The target is a ribosomal protein L7Ae/L30e/S12e/Gadd45 domain-containing protein from Candidatus Fimimonas, and the binder is a nanobody; both are numbered sequentially along the chains shown.

Target: MKSKIESYIGFAIKKGSVVFGCDSIERYKKKIFVLLETQSLSPNSRKVMEKCSVKFDCKLFEIEDFDFLKNKNCKALAICDKSLADAIVKVKEAEDKNGEHIN

Starting binder: QVQLQESGGGLVQAGGSLRLSCTASGRTFSNLTMGWFRQAPGKDREFVAAIGRSPDVTDNAGSVKGRFTISRDNAKNTVYLQMNSLKPEDTAVYYCAALPYGITRRLGFYDYWGQGTQVTVSS

Modelled complex:
């Protein structure tokens, strides 16, 4: 069964509401509601994503390196749909806080 | 869980300098975004500066431009705020804050907070 995060990203892709890759995200001219990066993103690209979180005034989360992302060789993406981004944020904040608290 | 402890506050004359420190305990400090906020008497808490996982990625409020510098030492689990050319209007309680990802000026995005340290700048 796919995770909720993977499913929400899939819906955003189907709606055409995703920007793939750091270069495209940096040049994007409209609103971004959440930024997502994988664990395999390079240190230099992680700096780019941090700068983008300031530029677009949105949250940044680390996500699993899902198979569909590996197949696209994609390590960074932005969600341009507010309701799907809000759904992703809610799940990620619950997951990250529970993992941090439990450990 | 991350616990934050500020130090270095005090009384200083206008034009003087102070360096605030905030030591983090608990989880991995090097992965946290660290920030400084301040709250003057009778005012809302406001953003001062933030530093990302990458120490060279910083953001500073316009009100402290050219006077305050945020930095971090990951070996010591510590973030610093170097405050130069202090003015009476910099008088406030200064709070250290942290979140796991991304740099933000929004107070509500920060998950962890210290108890604050008082800075008083006399004229």
């Amino acid at each position: 069964m796919k995770s909720k995060i993977e499913s929400y990203i899939g819906f955003a892709i189907k709606k055409g509401s995703v920007v793939f890759g750091c270069d495209s995200i940096e040049r994007y001219k409209k609103k971004i509601f959440v930024l997502l990066e994988t664990q395999s993103l390079s240190p230099n690209s992680r700096k780019v994503m941090e700068k983008c979180s300031v530029k677009f005034d949105c949250k940044l989360f680390e996500i699993e390196d899902f198979d569909f992302l590996k197949n696209k060789n994609c390590k960074a993406l932005a969600i341009c749909d507010k309701s799907l981004a809000d759904a992703i944020v809610k799940v990620k904040e619950a997951e990250d806080k529970n993992g941090e608290h439990i450990n | 869980q991350v616990q934050l402890q500020e130090s270095g506050g005090g009384l200083v004359q206008a034009g003087g300098s102070l360096r605030l420190s905030c030591t983090a305990s608990g989880r991995t400090f090097s992965n946290l975004t660290m920030g400084w906020f301040r709250q003057a008497p009778g005012k809302d808490r406001e953003f001062v500066a933030a530093i990302g996982r990458s120490p060279d990625v910083t953001d500073n409020a316009g009100s402290v431009k050219g006077r305050f510098t945020i930095s971090r030492d990951n070996a010591k689990n510590t973030v610093y705020l170097q405050m130069n050319s202090l003015k009476p209007e910099d008088t406030a309680v200064y709070y250290c804050a942290a979140l796991p990802y991304g740099i933000t000026r929004r107070l509500g995005f920060y998950d962890y907070w210290g108890q604050g340290t008082q800075v008083t700048v006399s004229s």

Everything here, structures and outcomes alike, is computed: each effect is read from a structure prediction model's view of the interface, and no experiment has confirmed any of it.

## Step 1: position 109

We start in CDR3, the binder's third loop, with a single mutation: F to L at position 109. In the starting design, F109 lies against K59, in a loop of the target.

This binder is predicted to bind far more weakly than the running best, so the starting design stays in place. L109 still reaches K59, but Y101 of the binder loses its packing on the target's L60 and E62. One likely factor is aromaticity: a phenylalanine ring can interact favourably with a lysine's positive charge, and leucine has no ring to offer.

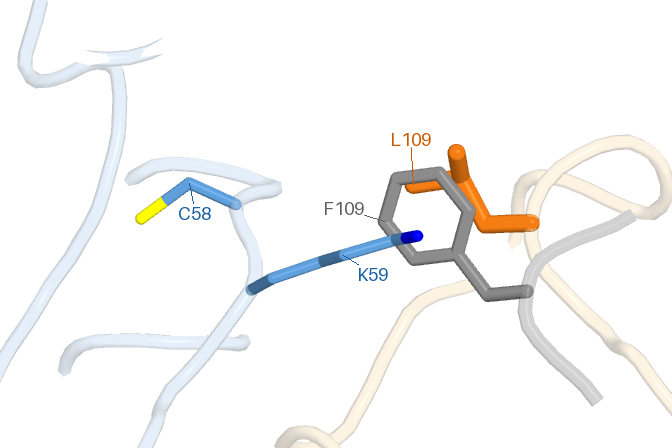
F to L at position 109, with the old side chain in gray, the new one in orange, and target residues C58 and K59 in blue. These views use one predicted model apiece and draw its polar contacts as dashes; the text follows the consensus of the predictions, so the two can differ.

## Step 2: positions 56, 57, 101 and 104

Now four mutations at once: D to W at position 56, V to D at 57, Y to I at 101 and T to H at 104. The first two sit in CDR2. There, D56 forms a salt bridge with the target's K47, and V57 packs on K47 and K51. In CDR3, Y101 covers the target's L60, F61 and E62, while T104 only grazes the target's D57.

Put simply, the set is expected to make this binder stick to the target much less tightly. The running best is unchanged. The model offers no placement it trusts, so there are no new contacts to read. Losing the negative charge opposite K47 may hurt, but four changes came together and none can be singled out.

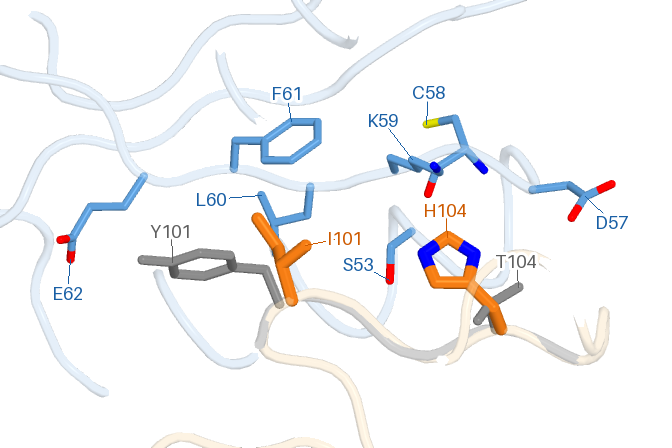
Y to I at position 101 and T to H at position 104, laid onto the earlier design's pose, near target residues D57, K59, L60 and F61.

## Step 3: positions 52, 102, 105 and 112

The next set is G to K at position 52, G to I at 102, R to M at 105 and Y to N at 112. Both glycines sit close to the target without much contact: G52 near E50, G102 near S53 and L60. R105 and Y112 have no steady contact at this point.

Together, these mutations appear to impair predicted binding severely, and the starting design is kept. Again the modelled pose is too uncertain to interpret. Side chains added where glycine had none may crowd the interface, though the set can't tell us which change matters.

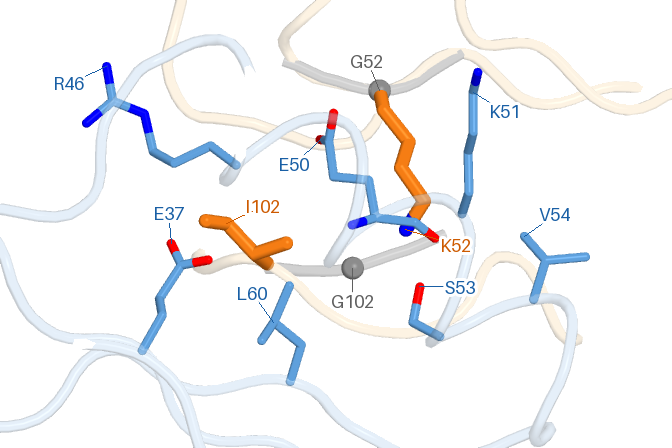
G to I at position 102 and G to K at position 52, laid onto the earlier design's pose, near target residues E50, S53 and L60.

## Step 4: position 103

A single mutation, I to V at position 103 in CDR3. I103 packs on E50 and V54 of a target helix, and its backbone hydrogen-bonds to S53.

This binder is predicted to bind more strongly than the running best, and it becomes the new one. V103 keeps the backbone hydrogen bond and the packing on V54. Elsewhere, the binder's V57 now also packs on E50, F109 reaches C58, and Y112 hydrogen-bonds to E100. Perhaps the slightly smaller side chain lets its neighbours settle closer.

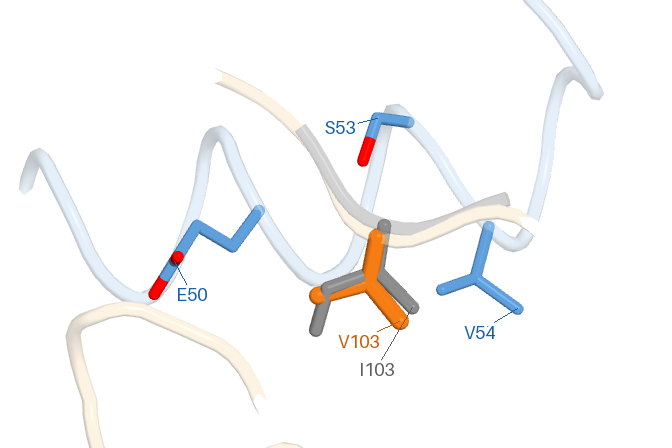
I to V at position 103, beside target residues E50, S53 and V54.

## Step 5: position 104

Next, T to L at position 104, with V103 carried along. T104 has no steady contact with the target.

Put simply, this mutation is expected to make the binder stick to the target about as tightly as before, so the running best stays. L104 does pack on D57, C58 and K59 of the target. In exchange, Y101 gives up L60 and E62 as packing partners, and F109 loses C58. The likely reading is a trade: new greasy contact in one place, lost contact in another.

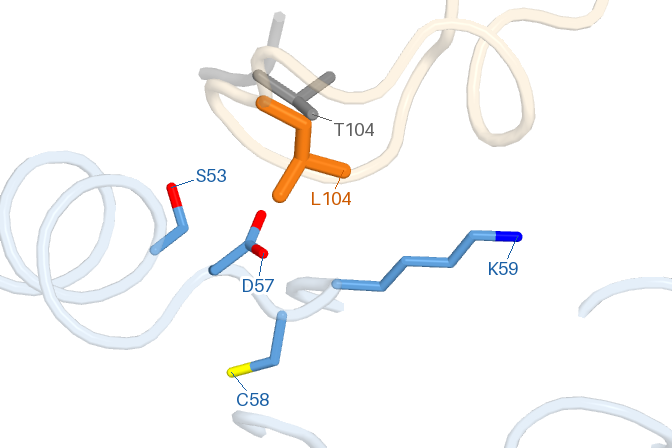
T to L at position 104, near target residues S53, D57, C58 and K59.

## Step 6: position 52

Back to CDR2, and G to L at position 52 on its own. G52 sits close to the target's E50 but hardly touches it.

The mutation appears to impair predicted binding, and the running best is unchanged. L52 now packs on E50, but the neighbouring R53 loses its backbone hydrogen bond to that same glutamate. A plausible reason is size: a leucine where there was no side chain may push the loop out of place.

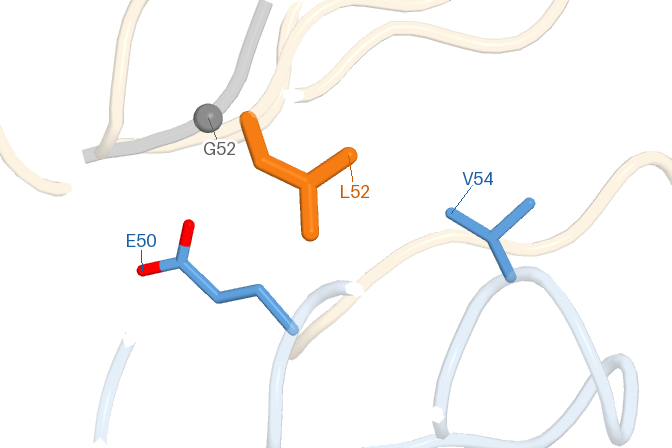
G to L at position 52, beside target residues E50 and V54.

## Step 7: positions 27, 101, 103 and 106

Four mutations again: R to E at position 27, Y to Q at 101, V to I at 103 and R to Y at 106. R27, in CDR1, comes near the target's E100 without real contact. Y101 packs on L60, F61 and E62; V103 holds S53 and V54. R106 makes a salt bridge with the target's D57 and also hydrogen-bonds to its backbone.

This binder is predicted to bind far more weakly than the running best, which we keep. No reliable contacts come out of the model. The set removes two positive charges that face acidic target residues, a reasonable suspect, but the blame can't be divided.

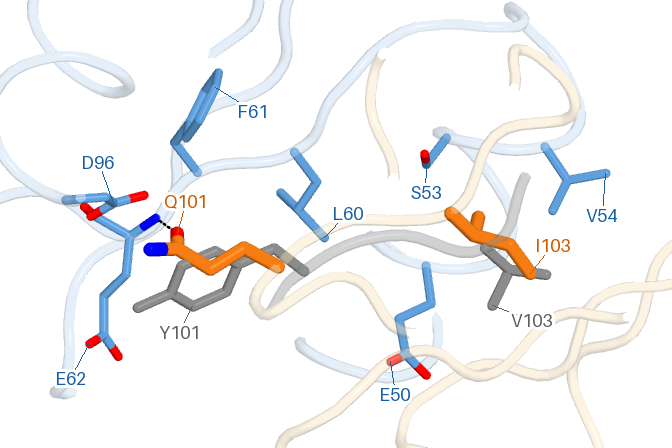
Y to Q at position 101 and V to I at position 103, near target residues E50, S53, V54, L60 and F61.

## Step 8: position 103 again

Here is V to F at position 103, alone. V103 packs on V54 and hydrogen-bonds to S53 through its backbone.

Put simply, the mutation is expected to make this binder stick to the target much less tightly, and V103 stays. The model can't place the variant with confidence. Since this is the only change, size is the natural suspect: a phenylalanine is probably too bulky for this spot.

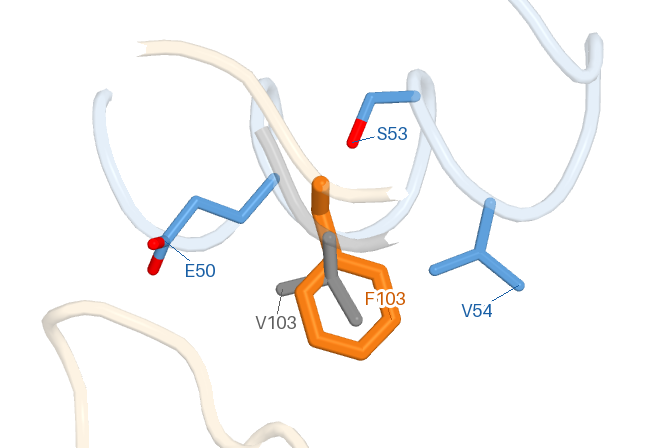
V to F at position 103, laid onto the earlier design's pose, beside target residues E50, S53 and V54.

## Step 9: positions 53, 101, 102 and 103

This set is R to Q at position 53, Y to I at 101, G to W at 102 and V to Y at 103. R53 forms salt bridges with the target's E37 and E50, though it also sits near the like-charged R46. Y101, G102 and V103 line up along S53, V54 and the L60 to E62 stretch.

Together they appear to impair predicted binding severely, so the running best holds. The resulting pose is too poorly defined to read. Two large aromatic residues arriving side by side could well be too much bulk, but that remains a guess within a set of four.

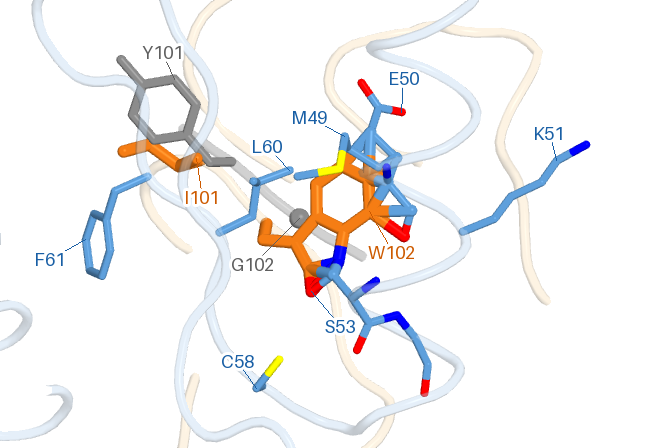
Y to I at position 101 and G to W at position 102, near target residues S53, V54, L60 and F61.

## Step 10: positions 54, 56, 101 and 109

Now S to K at position 54, D to A at 56, Y to F at 101 and F to V at 109. S54 packs on K47 and hydrogen-bonds to E50, D56 has its salt bridge with K47, Y101 covers L60 and F61, and F109 packs on C58 and K59.

This binder is predicted to bind far more weakly than the running best, and nothing is carried forward. No contacts can be trusted here either. Charge offers one possible reason: near K47 the set adds a positive group and removes a negative one.

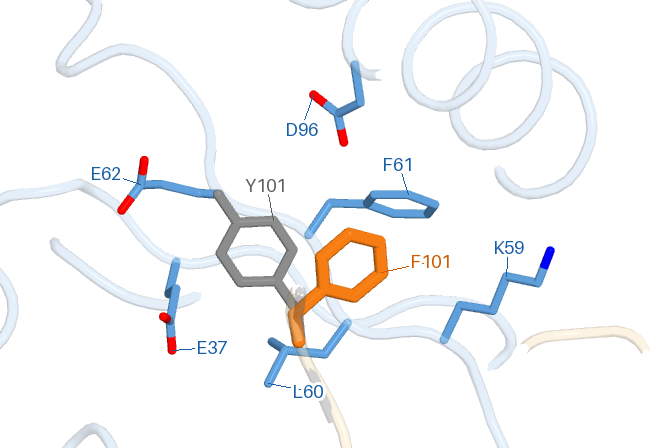
Y to F at position 101, laid onto the earlier design's pose, near target residues K59, L60, F61 and D96.

## Step 11: position 106

A conservative swap: R to K at position 106. R106 has both a salt bridge with the target's D57 and a hydrogen bond to that residue's backbone.

Put simply, this mutation is expected to make the binder stick to the target less tightly, so R106 stays. K106 keeps the salt bridge but loses the hydrogen bond, and F109 drops its contact with C58. Arginine has more hydrogen-bonding groups than lysine, which may be the difference.

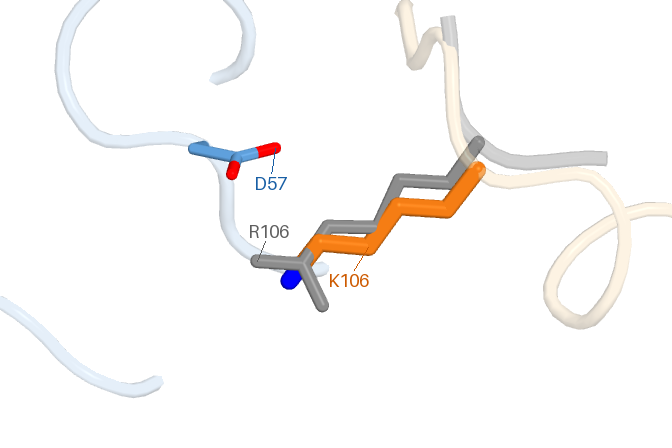
R to K at position 106, facing target residue D57.

## Step 12: position 112

Next, Y to I at position 112, near the end of CDR3. Y112 packs on the target's E100 and hydrogen-bonds to it.

The mutation appears to have essentially no effect on predicted binding, and the running best is kept. I112 has no steady contact with the target, while V103 picks up packing on E50. The contact with E100 probably contributes little here.

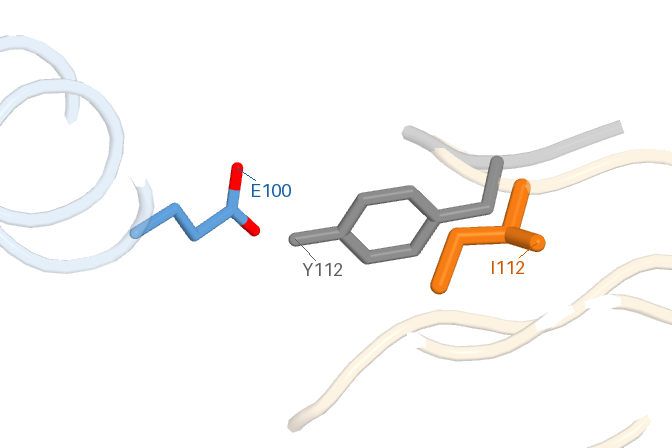
Y to I at position 112, near target residue E100.

## Step 13: positions 102, 103, 109 and 112

Four in CDR3: G to F at position 102, V to Y at 103, F to W at 109 and Y to K at 112. Before the change, G102 barely meets S53 and L60, V103 sits on V54, F109 packs on C58 and K59, and Y112 bonds to E100.

This binder is predicted to bind far more weakly than the running best, which stands. Yet many contacts survive: F102 packs on K59, L60 and F61, Y103 keeps S53 and V54, and W109 keeps C58 and K59. K112 merely brushes E100, and V57 loses E50. Those losses look too small to explain so large a drop.

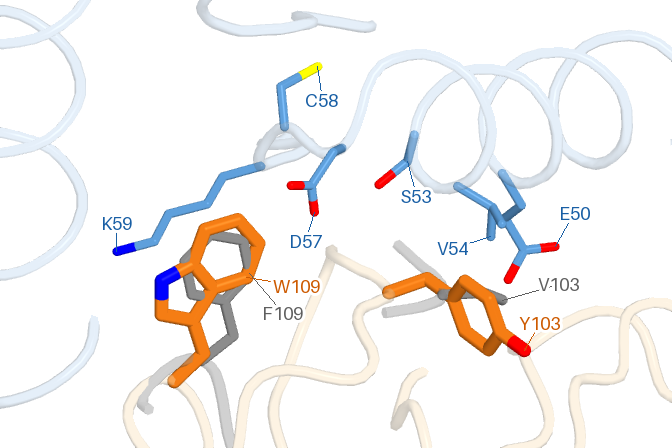
V to Y at position 103 and F to W at position 109, near target residues S53, V54, C58 and K59.

## Step 14: positions 54, 56, 57 and 103

This set is S to Q at position 54, D to Y at 56, V to T at 57 and V to I at 103. The three CDR2 residues gather around K47 and E50, with V57 also on K51, and V103 touches S53 and V54.

Put simply, the set is expected to make this binder stick to the target much less tightly, and the running best remains. The model gives no dependable pose. The salt bridge from D56 to K47 can't be made by tyrosine, which may matter, but three other changes came with it.

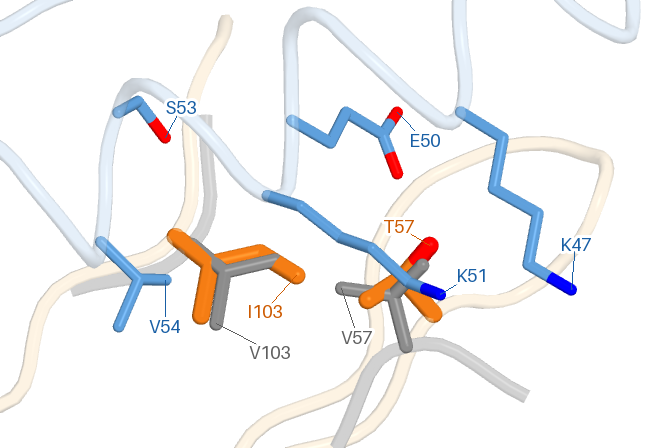
V to I at position 103 and V to T at position 57, near target residues K47, E50, K51 and V54.

## Step 15: position 106 again

Now R to H at position 106, again replacing the residue that bridges to the target's D57.

The mutation appears to impair predicted binding, so arginine is retained. H106 packs on D57 and hydrogen-bonds to it, but the salt bridge is gone. V57 also loses K47, and Y112 loses its hydrogen bond to E100. Histidine is usually mostly uncharged at neutral pH, so it is likely a weaker partner for an aspartate.

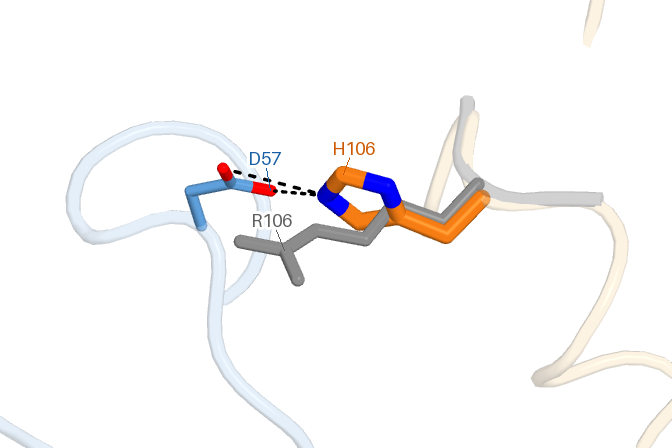
R to H at position 106, facing target residue D57.

## Step 16: position 54

A single CDR2 mutation, S to W at position 54. S54 packs on K47 and hydrogen-bonds to E50 through both its backbone and its side chain.

This binder is predicted to bind more weakly than the running best, and S54 stays. W54 spreads over P43, R46, K47 and E50, a broader contact than serine's, but both hydrogen bonds to E50 disappear. That loss may outweigh the added packing.

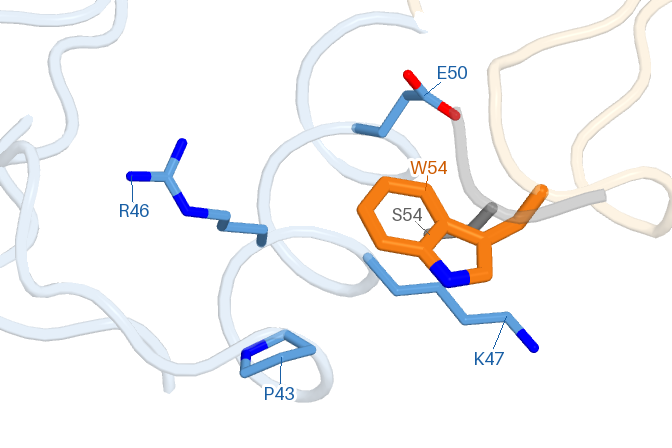
S to W at position 54, over target residues P43, R46, K47 and E50.

## Step 17: position 53

Next door, R to K at position 53. R53 has salt bridges with E37 and E50, a backbone hydrogen bond to E50, and an uneasy neighbour in the target's positive R46.

Put simply, this mutation is expected to make the binder stick to the target more tightly, and K53 joins the running best. Only the backbone hydrogen bond to E50 remains at this position. Y101 shifts, giving up L60 and E62 as packing partners but gaining K59, E93 and a backbone hydrogen bond with L60. Less crowding against R46 may help, though the lost salt bridges leave the gain only partly explained.

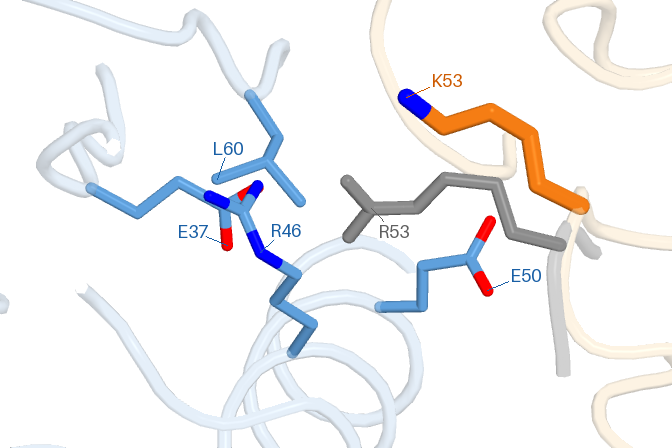
R to K at position 53, near target residues E37, R46 and E50.

## Step 18: positions 54, 99, 104 and 109

This set is S to F at position 54, L to T at 99, T to L at 104 and F to W at 109. S54 packs on K47 and bonds to E50, L99 has no steady contact, T104 barely meets D57, and F109 packs on C58 and K59.

Together, the mutations appear to improve predicted binding, and all four are carried forward. F54 covers P43, R46, K47 and E50 while keeping its backbone hydrogen bond to E50. L104 packs on K59, W109 adds D57 to its contacts, and T99 still touches nothing steadily. More packing surface is the likely benefit, but the credit belongs to the set.

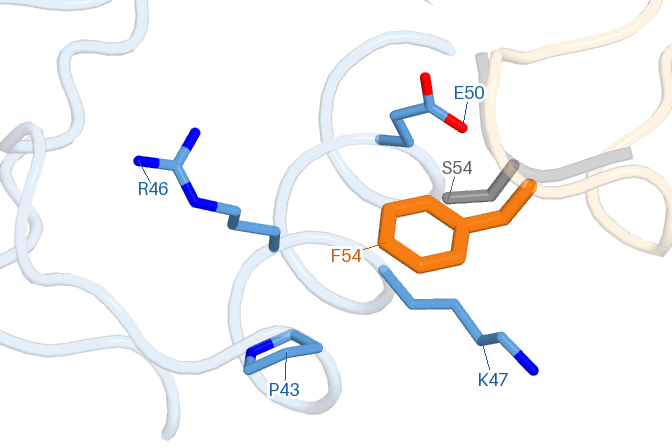
S to F at position 54, over target residues P43, R46, K47 and E50.

## Where the design ends up

The overall best is this binder from step 18, predicted to bind far more strongly than the starting design. It carries K53, F54, T99, V103, L104 and W109.

Final binder: QVQLQESGGGLVQAGGSLRLSCTASGRTFSNLTMGWFRQAPGKDREFVAAIGKFPDVTDNAGSVKGRFTISRDNAKNTVYLQMNSLKPEDTAVYYCAATPYGVLRRLGWYDYWGQGTQVTVSS

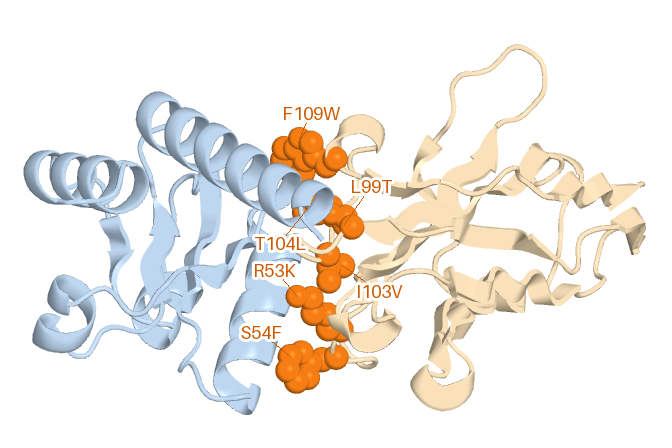
The whole final complex, with the target in pale blue, the binder in pale orange, and the side chains that differ from the start as orange spheres.

## What this target wants from a binder

The predictions favor two loops working together. In CDR2, they favor a backbone hydrogen bond to E50 from positions 53 and 54. Lysine does better than arginine at 53. At 54, a phenylalanine that keeps that bond features in the best design, while tryptophan, tested alone, loses it and scores worse. D56 pairs with K47, and V57 packs beside it; every set replacing either one fares badly, though never in isolation. Position 52 seems best left as glycine.

In CDR3, position 103 wants a small greasy side chain: valine beats isoleucine, and phenylalanine is strongly disfavored. Position 106 wants arginine, facing D57, since lysine and histidine both fall short. Position 109 wants an aromatic ring against K59. Leucine fails there, while tryptophan appears in one poor set and in the best design, so its own effect is open. Leucine at 104 is neutral alone and present in the winning set. Y101 contacts K59, F61, E93 and D96 in the final model, and every set that replaces it does poorly, again without isolating it. Position 112 looks tolerant, at least of isoleucine.

What to avoid, on these predictions, is bulk at 52 and 103, and the loss of the charges that answer K47 and D57. Broader contact alone is no guarantee: W54 touches more of the target than serine does, and is still predicted to bind less well.